Binder design against sarcosine oxidase subunit gamma

The target is the gamma subunit of sarcosine oxidase, an enzyme that demethylates sarcosine. Its site combines a helix bearing exposed nonpolar side chains with neighbouring loops, and is rich in arginine.

Target sequence: MFESRIASPFAGESDAIASLGPIGRAVLRCREADIGSISDKLGIALPRAACRSESNGPSSALWLGPDEWLLLHADLQDDWVSRLAAHLEGELCSLVDVSHRQVALAVQGARAAEILASGCALDLSPRAFPVGMCTRTMFARAEVVLWRTGSMSFHLDVWRSFARYVEALLREAESEN

Starting binder, 72 residues: GKRGLLEDKFGKYMIEEFKEIEAEYKEKLKNRDKLSPKELKLMKDAREEMIEMKNFFKTKDKDIYDYLFINR

Here is the predicted structure of the unmutated complex.
């Protein structure tokens, strides 16, 4: 099945944990002075506030640091990152295609925060980690990007080589009382 | 719950993943003349992934590092 590496969209999943299908990913780095012009060319307002995200249709920008954003696109298109690079021609920035080096997992439902708490030390209450908040953090021994996408849903972006480990721990937590 | 239970699971998954990536890389490298541009990129990504895993184990898990890179 696709669930450990590549999975279908959220629709139709019955488990709290689902492997997302292939999505486009790029790491963007730029100076603060260039955020405005780059945002205009991308068509997404790069978040300036720490740990926040912005979306425009299937595309999202997640703040990972003062000069770093993770750009996501809901469907993997072979040329998506190269099209972004073309839009950014002339800008002083770094854009690295990481689409195939990361795997996305969804953790959703009433127990989503509880399941994540099994390996994540952050306070995941809606007050401490509201919808749209994202951060680089640890899930057990794996570095992940955690993003709250809805009141009871999270996107977990994890280095491909750690994905099976993370998924196994999430499923174990789901099965516990 | 002691270190062994969680560490055993981590080690098992990481060793298996490294060996699978390594096998994929070696197979693609062996057949590199037949690879599409997309497949060549995947081969290079696999190589980079192995380097990153090696560096991670070297600093964070000496037992896995020694098993994969020193004692073999």
């Amino acid at each position: 099945m696709f669930e450990s590496r590549i999975a279908s969209p959220f629709a139709g999943e019955s488990d709290a944990i689902a492997s997302l299908g292939p999505i486009g990913r790029a790491v963007l780095r730029c100076r603060e002075a260039d955020i405005g012009s780059i945002s205009d060319k991308l068509g997404i307002a790069l978040p300036r506030a720490a740990c926040r995200s912005e979306s425009n249709g299937p595309s999202s920008a997640l703040w990972l640091g003062p000069d770093e954003w993770l750009l996501l696109h809901a469907d993997l298109q072979d040329d998506w990152v190269s099209r972004l690079a073309a839009h950014l021609e002339g800008e002083l920035c770094s854009l690295v295609d990481v689409s195939h080096r990361q795997v996305a997992l969804a953790v959703q439902g009433a127990r989503a925060a509880e399941i994540l708490a099994s390996g994540c030390a952050l306070d995941l209450s809606p007050r401490a980690f509201p919808v749209g908040m994202c951060t680089r953090t640890m899930f057990a021994r794996a570095e992940v990007v955690l993003w709250r996408t809805g009141s009871m849903s999270f996107h977990l972006d994890v280095w491909r080589s750690f994905a099976r480990y993370v998924e196994a721990l999430l499923r174990e937590a789901e099965s516990e009382n | 719950g002691k270190r062994g239970l969680l560490e055993d699971k981590f080690g098992k998954y990481m060793i298996e993943e490294f060996k699978e990536i390594e096998a994929e890389y070696k197979e693609k490298l062996k057949n590199r003349d037949k690879l599409s541009p997309k497949e060549l990129k995947l081969m290079k990504d696999a190589r980079e992934e192995m380097i990153e895993m090696k560096n991670f184990f070297k600093t964070k898990d000496k037992d896995i590092y020694d098993y994969l890179f020193i004692n073999r």

The binder lays two helices against this site. Structures and outcomes here are all computed, with a model's assessment of the predicted interface standing in for measurement. Swapped residues always belong to the binder, and the partners they touch belong to the target.

Step 1 is Tyr13Phe + Glu24Asp. Tyr13 rests against Arg164, Tyr165 and Ala168, while Glu24 grazes Arg160. The variant scores level with the start, which remains the running best. Phe13 keeps the same partners, suggesting that the hydroxyl is dispensable here; Asp24 has no stable partner.

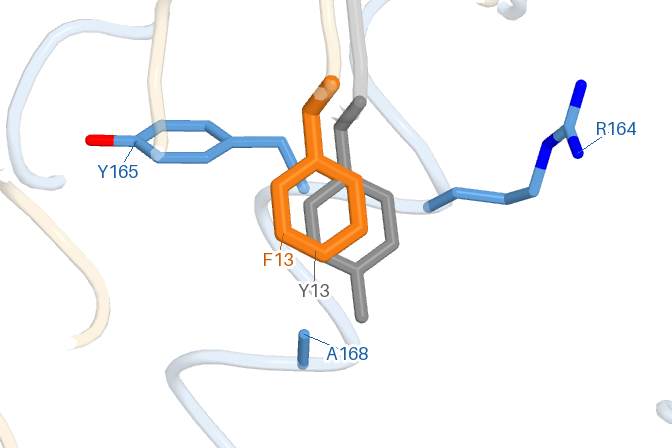
Tyr13Phe beside Arg164, Tyr165 and Ala168, with the old side chain gray, the new one orange and target residues blue. In every panel, a dashed line is a polar contact in that particular model; the text goes by what most predictions agree on, which may be fewer bonds.

Step 2 is Glu24Tyr + Leu42Asp. Glu24 only brushes Arg160, and Leu42 makes no lasting contact. The pair scores above the start and becomes the running best. Tyr24 lies against Met1, and binder Leu6 gains target Ala140. Asp42 has no partner, though its charge may suit this basic site.

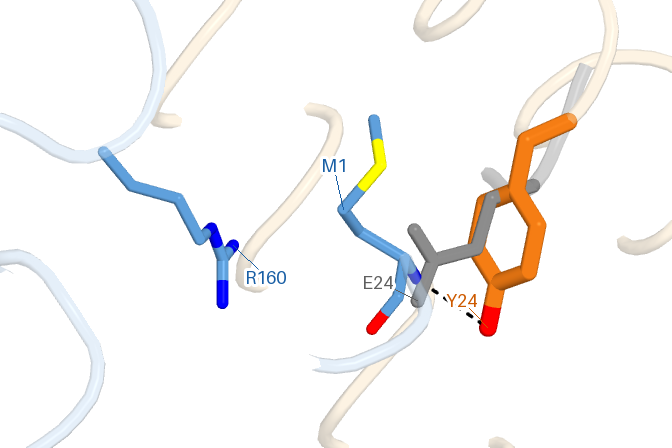
Glu24Tyr with target Met1 and Arg160.

Step 3 tries Arg3Lys + Lys9Ile. Arg3 skims Gly119, and Lys9 forms a salt bridge with Glu172. By the model, this design is far less likely to bind. Ile9 meets Tyr165, Leu169 and Glu172, but the binder shifts. The added packing probably cannot replace the charge pair.

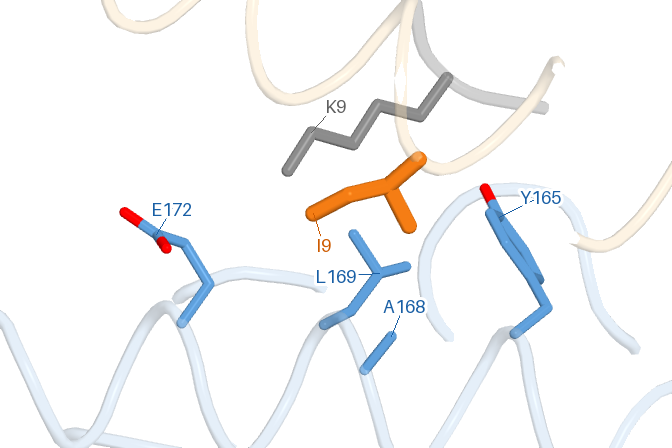
Lys9Ile with target Tyr165, Ala168, Leu169 and Glu172.

Step 4 combines Lys9Met + Tyr24Glu + Asp42Ala. Lys9 pairs with Glu172, Tyr24 touches Met1, and Asp42 is free. The result scores below the running best. Met9 contacts Ala168 and Leu169, Glu24 hardly reaches Met1, and Ala42 has no partner. The missing salt bridge is again a suspect.

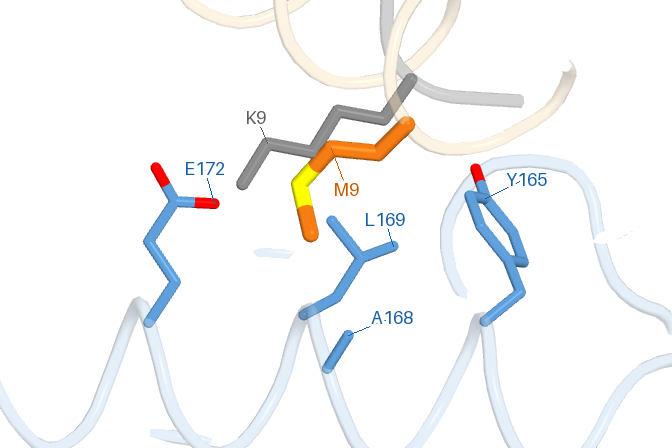
Lys9Met with target Tyr165, Ala168, Leu169 and Glu172.

Step 5 makes Glu20Asp + Tyr24Glu + Asp45Tyr. Glu20 pairs with Arg164, Tyr24 lies on Met1, and Asp45 grazes Arg160. The model finds this design more likely to bind, and it becomes the running best. Asp20 keeps the salt bridge, Glu24 loses contact, and Tyr45 settles against His100. That ring contact may explain the gain, although it is not isolated.

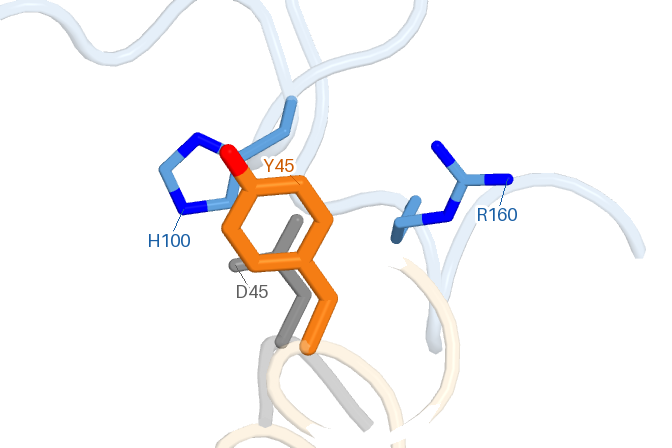
Asp45Tyr with target His100 and Arg160.

Step 6 is Phe10Thr + Met14Arg. Phe10 nestles against Arg141, Phe162 and Tyr165, and Met14 against Ser161 and Phe162. The variant scores far below the running best, and the model cannot place it reliably. Removing a ring and adding positive charge near arginines could both spoil this patch.

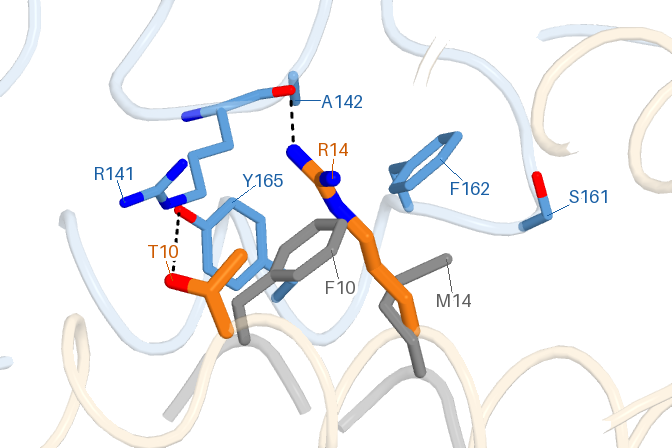
Phe10Thr and Met14Arg with target Arg141, Ser161, Phe162 and Tyr165.

Step 7 pairs Met14Ile + Asp20Lys. Met14 covers Ser161 and Phe162, while Asp20 bridges to Arg164. Binding becomes far less likely, by the model. Ile14 retains only Phe162, Lys20 has no partner, and binder Phe10 loses target Phe162 as the pose moves. Branching at 14 or the charge reversal could be responsible.

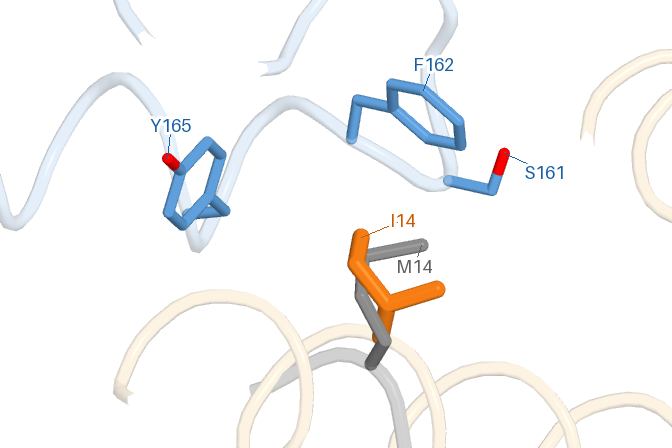
Met14Ile with target Ser161, Phe162 and Tyr165.

Step 8 is Lys9Arg + Phe10Leu + Met14Ser, replacing the partner of Glu172 and two residues that meet Phe162. It scores far below the running best, with no trustworthy placement. Arginine preserves the charge, so lost nonpolar bulk at 10 and 14 seems the likelier cause.

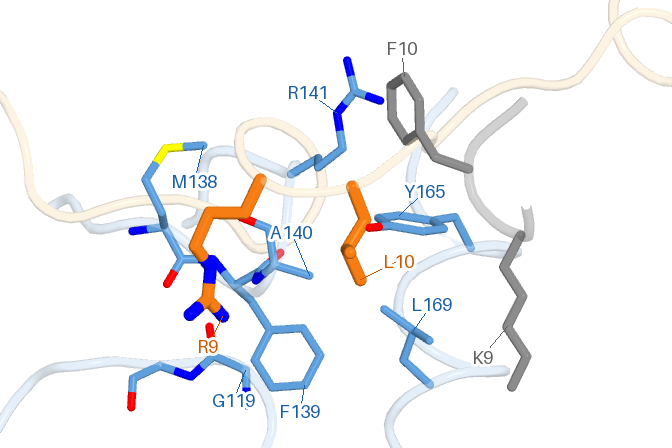
Lys9Arg and Phe10Leu, laid onto the earlier pose, near target Arg141, Tyr165 and Leu169.

Step 9 tries Tyr13Met + Tyr45Ser. Tyr13 lies along Arg164, Tyr165 and Ala168, and Tyr45 on His100. The model rates this design far less likely to bind. Met13 keeps those partners, but Ser45 scarcely reaches His100 and the binder shifts. Flat rings may support either spot better.

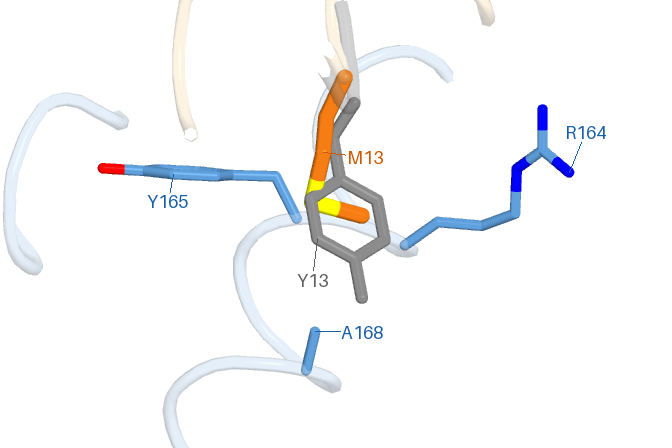
Tyr13Met with target Arg164, Tyr165 and Ala168.

Step 10 combines Phe10Met + Glu48Val + Glu52Phe. Phe10 contacts Arg141, Phe162 and Tyr165; Glu48 brushes His100; Glu52 pairs with Arg101 and touches Trp159. The design falls far below the running best. Met10 keeps its neighbours, Val48 has none, and Phe52 meets Trp159 and Ser161. Losing the Arg101 bridge or the ring at 10 may account for the drop.

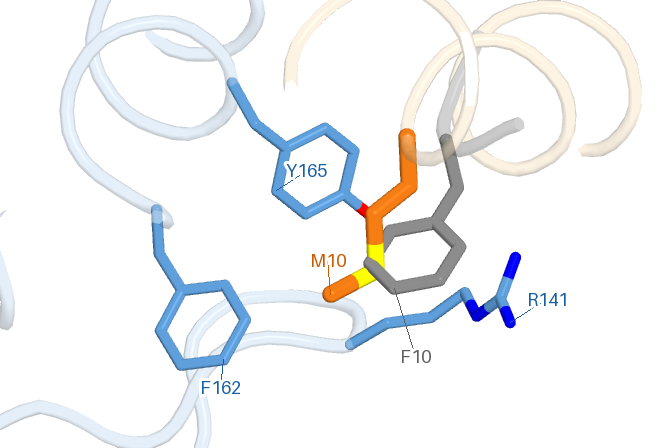
Phe10Met with target Arg141, Phe162 and Tyr165.

Step 11 is Tyr13Gln + Tyr45Asn, replacing the ring on Arg164, Tyr165 and Ala168 and the ring on His100. By the model, it is much less likely to bind. Gln13 holds only Tyr165, while Asn45 still touches His100. Smaller polar side chains probably cover these surfaces poorly.

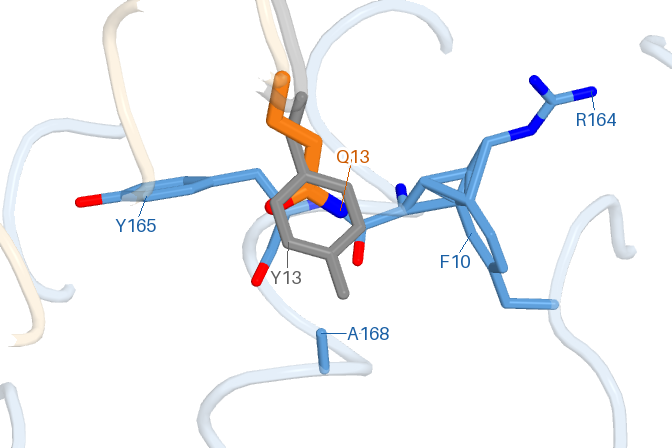
Tyr13Gln with target Arg164, Tyr165 and Ala168.

Step 12 makes Phe10Leu + Ile21Glu + Tyr45Asn. Phe10 sits against Arg141, Phe162 and Tyr165, Ile21 has no regular partner, and Tyr45 touches His100. This scores far below the running best, and its pose is uncertain. Every variant lacking Phe10 has fared poorly, which suggests that its ring matters, though other swaps always came along.

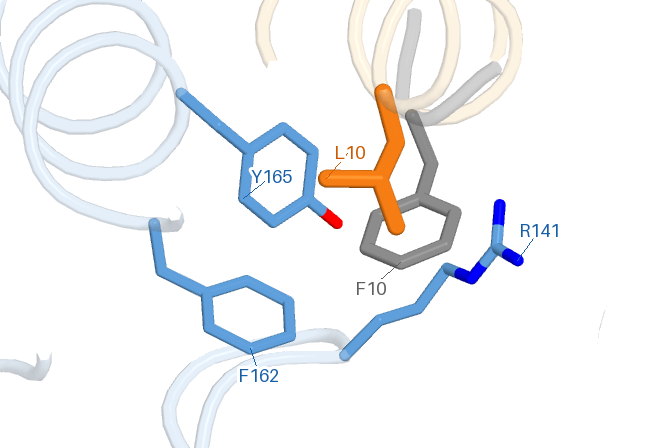
Phe10Leu with target Arg141, Phe162 and Tyr165.

Step 13 is Arg3Asn + Glu49Tyr. Arg3 now has no stable contact, and Glu49 touches and hydrogen bonds to Ser161. The pair scores above the running best and takes its place. Asn3 stays free, while Tyr49 lies on Arg160 and hydrogen bonds to the His100 backbone. The pose shifts, bringing binder Glu16 to target Arg164 and binder Glu17 to target Arg5. Tyrosine plausibly helps by offering both a ring and a hydrogen bond donor.

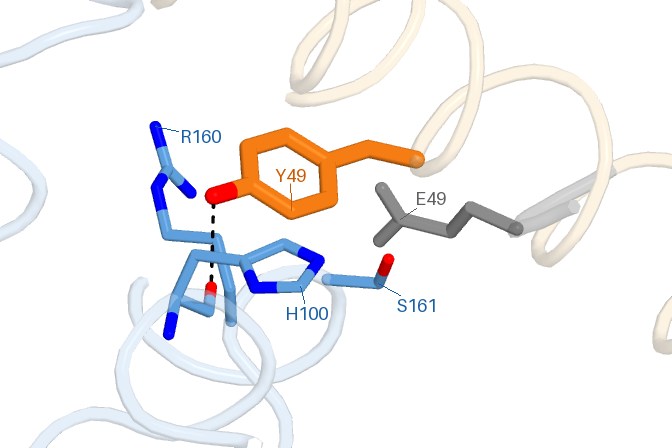
Glu49Tyr with target His100, Arg160 and Ser161.

Step 14 tries Lys9Ile + Ile21Val. Lys9 rests on and pairs with Glu172; Ile21 skims Arg5, Ile6 and Arg160. The model judges binding far less likely. Ile9 meets Leu169 and Val21 meets Ile6, but these contacts apparently do not repay the lost salt bridge.

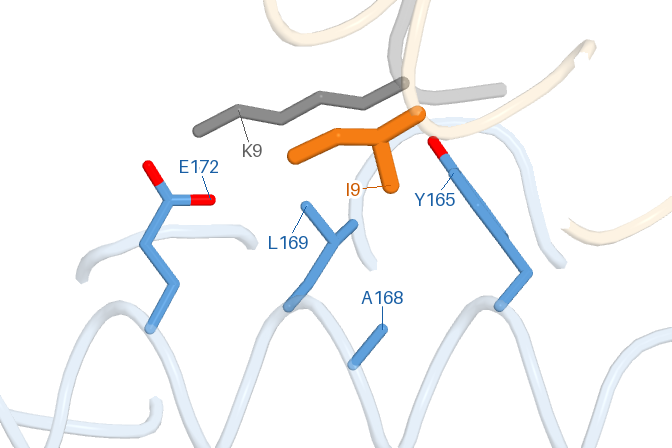
Lys9Ile with target Tyr165, Ala168, Leu169 and Glu172.

Step 15 is Lys9Ile + Glu27Tyr. Lys9 holds Glu172, and Glu27 has no steady partner. The variant scores below the running best. Ile9 contacts Tyr165 and Leu169, while Tyr27 stays free, so the lost charge pair is the readiest explanation.

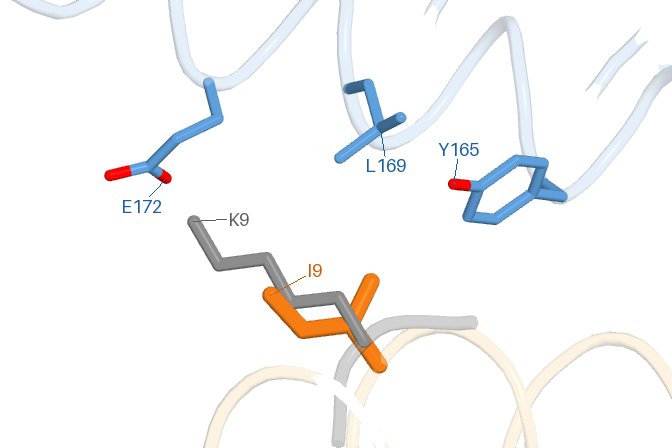
Lys9Ile with target Tyr165, Leu169 and Glu172.

Step 16 combines Asn3Glu + Lys9Ile + Ile51Asp. Of the old residues, only Lys9 has a stable partner, Glu172. This design is far less likely to bind, by the model. Ile9 again meets Tyr165 and Leu169, the other two remain free, and a shifted pose separates binder Phe10 from target Phe162. Lysine loss may contribute, but the contacts do not fully explain why its apparent cost varies.

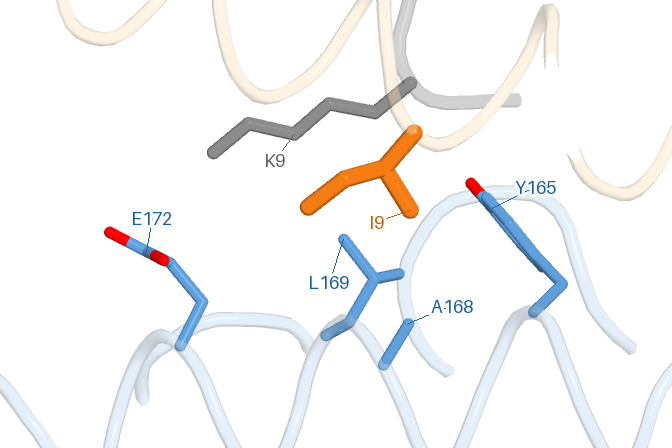
Lys9Ile with target Tyr165, Ala168, Leu169 and Glu172.

Step 17 is Glu27Tyr + Tyr49Glu. Glu27 is free, while Tyr49 engages Arg160 and the His100 backbone. The result scores below the running best. Tyr27 grazes Phe2, and Glu49 still touches Arg160 but bonds to the Ser161 backbone instead. The pose moves, and binder Glu16 loses target Arg164. This supports a role for Tyr49, though Tyr27 clouds the comparison.

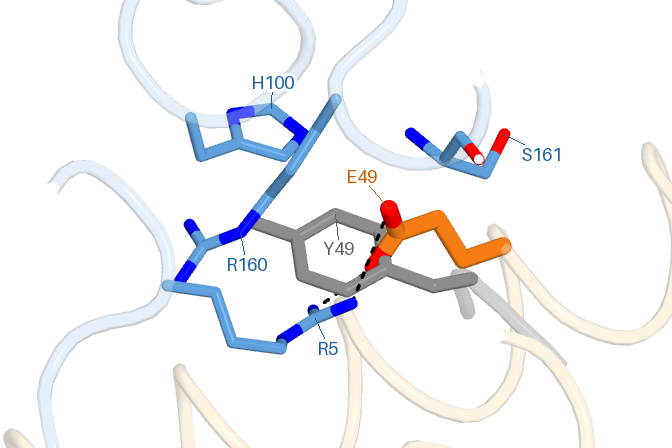
Tyr49Glu with target Arg5, His100, Arg160 and Ser161.

The overall best comes from step 13 and carries Arg3Asn + Glu20Asp + Leu42Asp + Asp45Tyr + Glu49Tyr. It scores far above the start, with a confidently predicted interface.

Final sequence: GKNGLLEDKFGKYMIEEFKDIEAEYKEKLKNRDKLSPKELKDMKYAREYMIEMKNFFKTKDKDIYDYLFINR

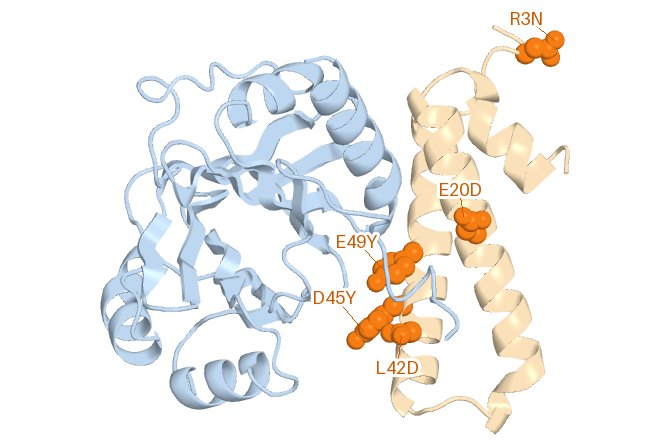
The final complex, target pale blue and binder pale orange, with side chains that differ from the start as orange spheres.

The predictions favor a nonpolar centre on the binder: phenylalanine at 10 against target Arg141, Phe162 and Tyr165, an aromatic ring at 13 along the target helix, and methionine at 14 on target Phe162. On the binder's second helix, they favor tyrosines at 45 and 49, facing target His100 and Arg160.

Around this centre, the favored design matches charges. Binder Lys9 pairs with target Glu172, while binder acids at 16, 17, 20, 52 and 61 meet the target's arginines. Binder Glu24 adds hydrogen bonds to the target's N-terminal loop. Since the swaps came in groups, each preference is an inference, but the predictions argue against removing the interface rings, replacing Met14, or trading the salt bridges at 9, 20 and 52 for nonpolar or oppositely charged side chains.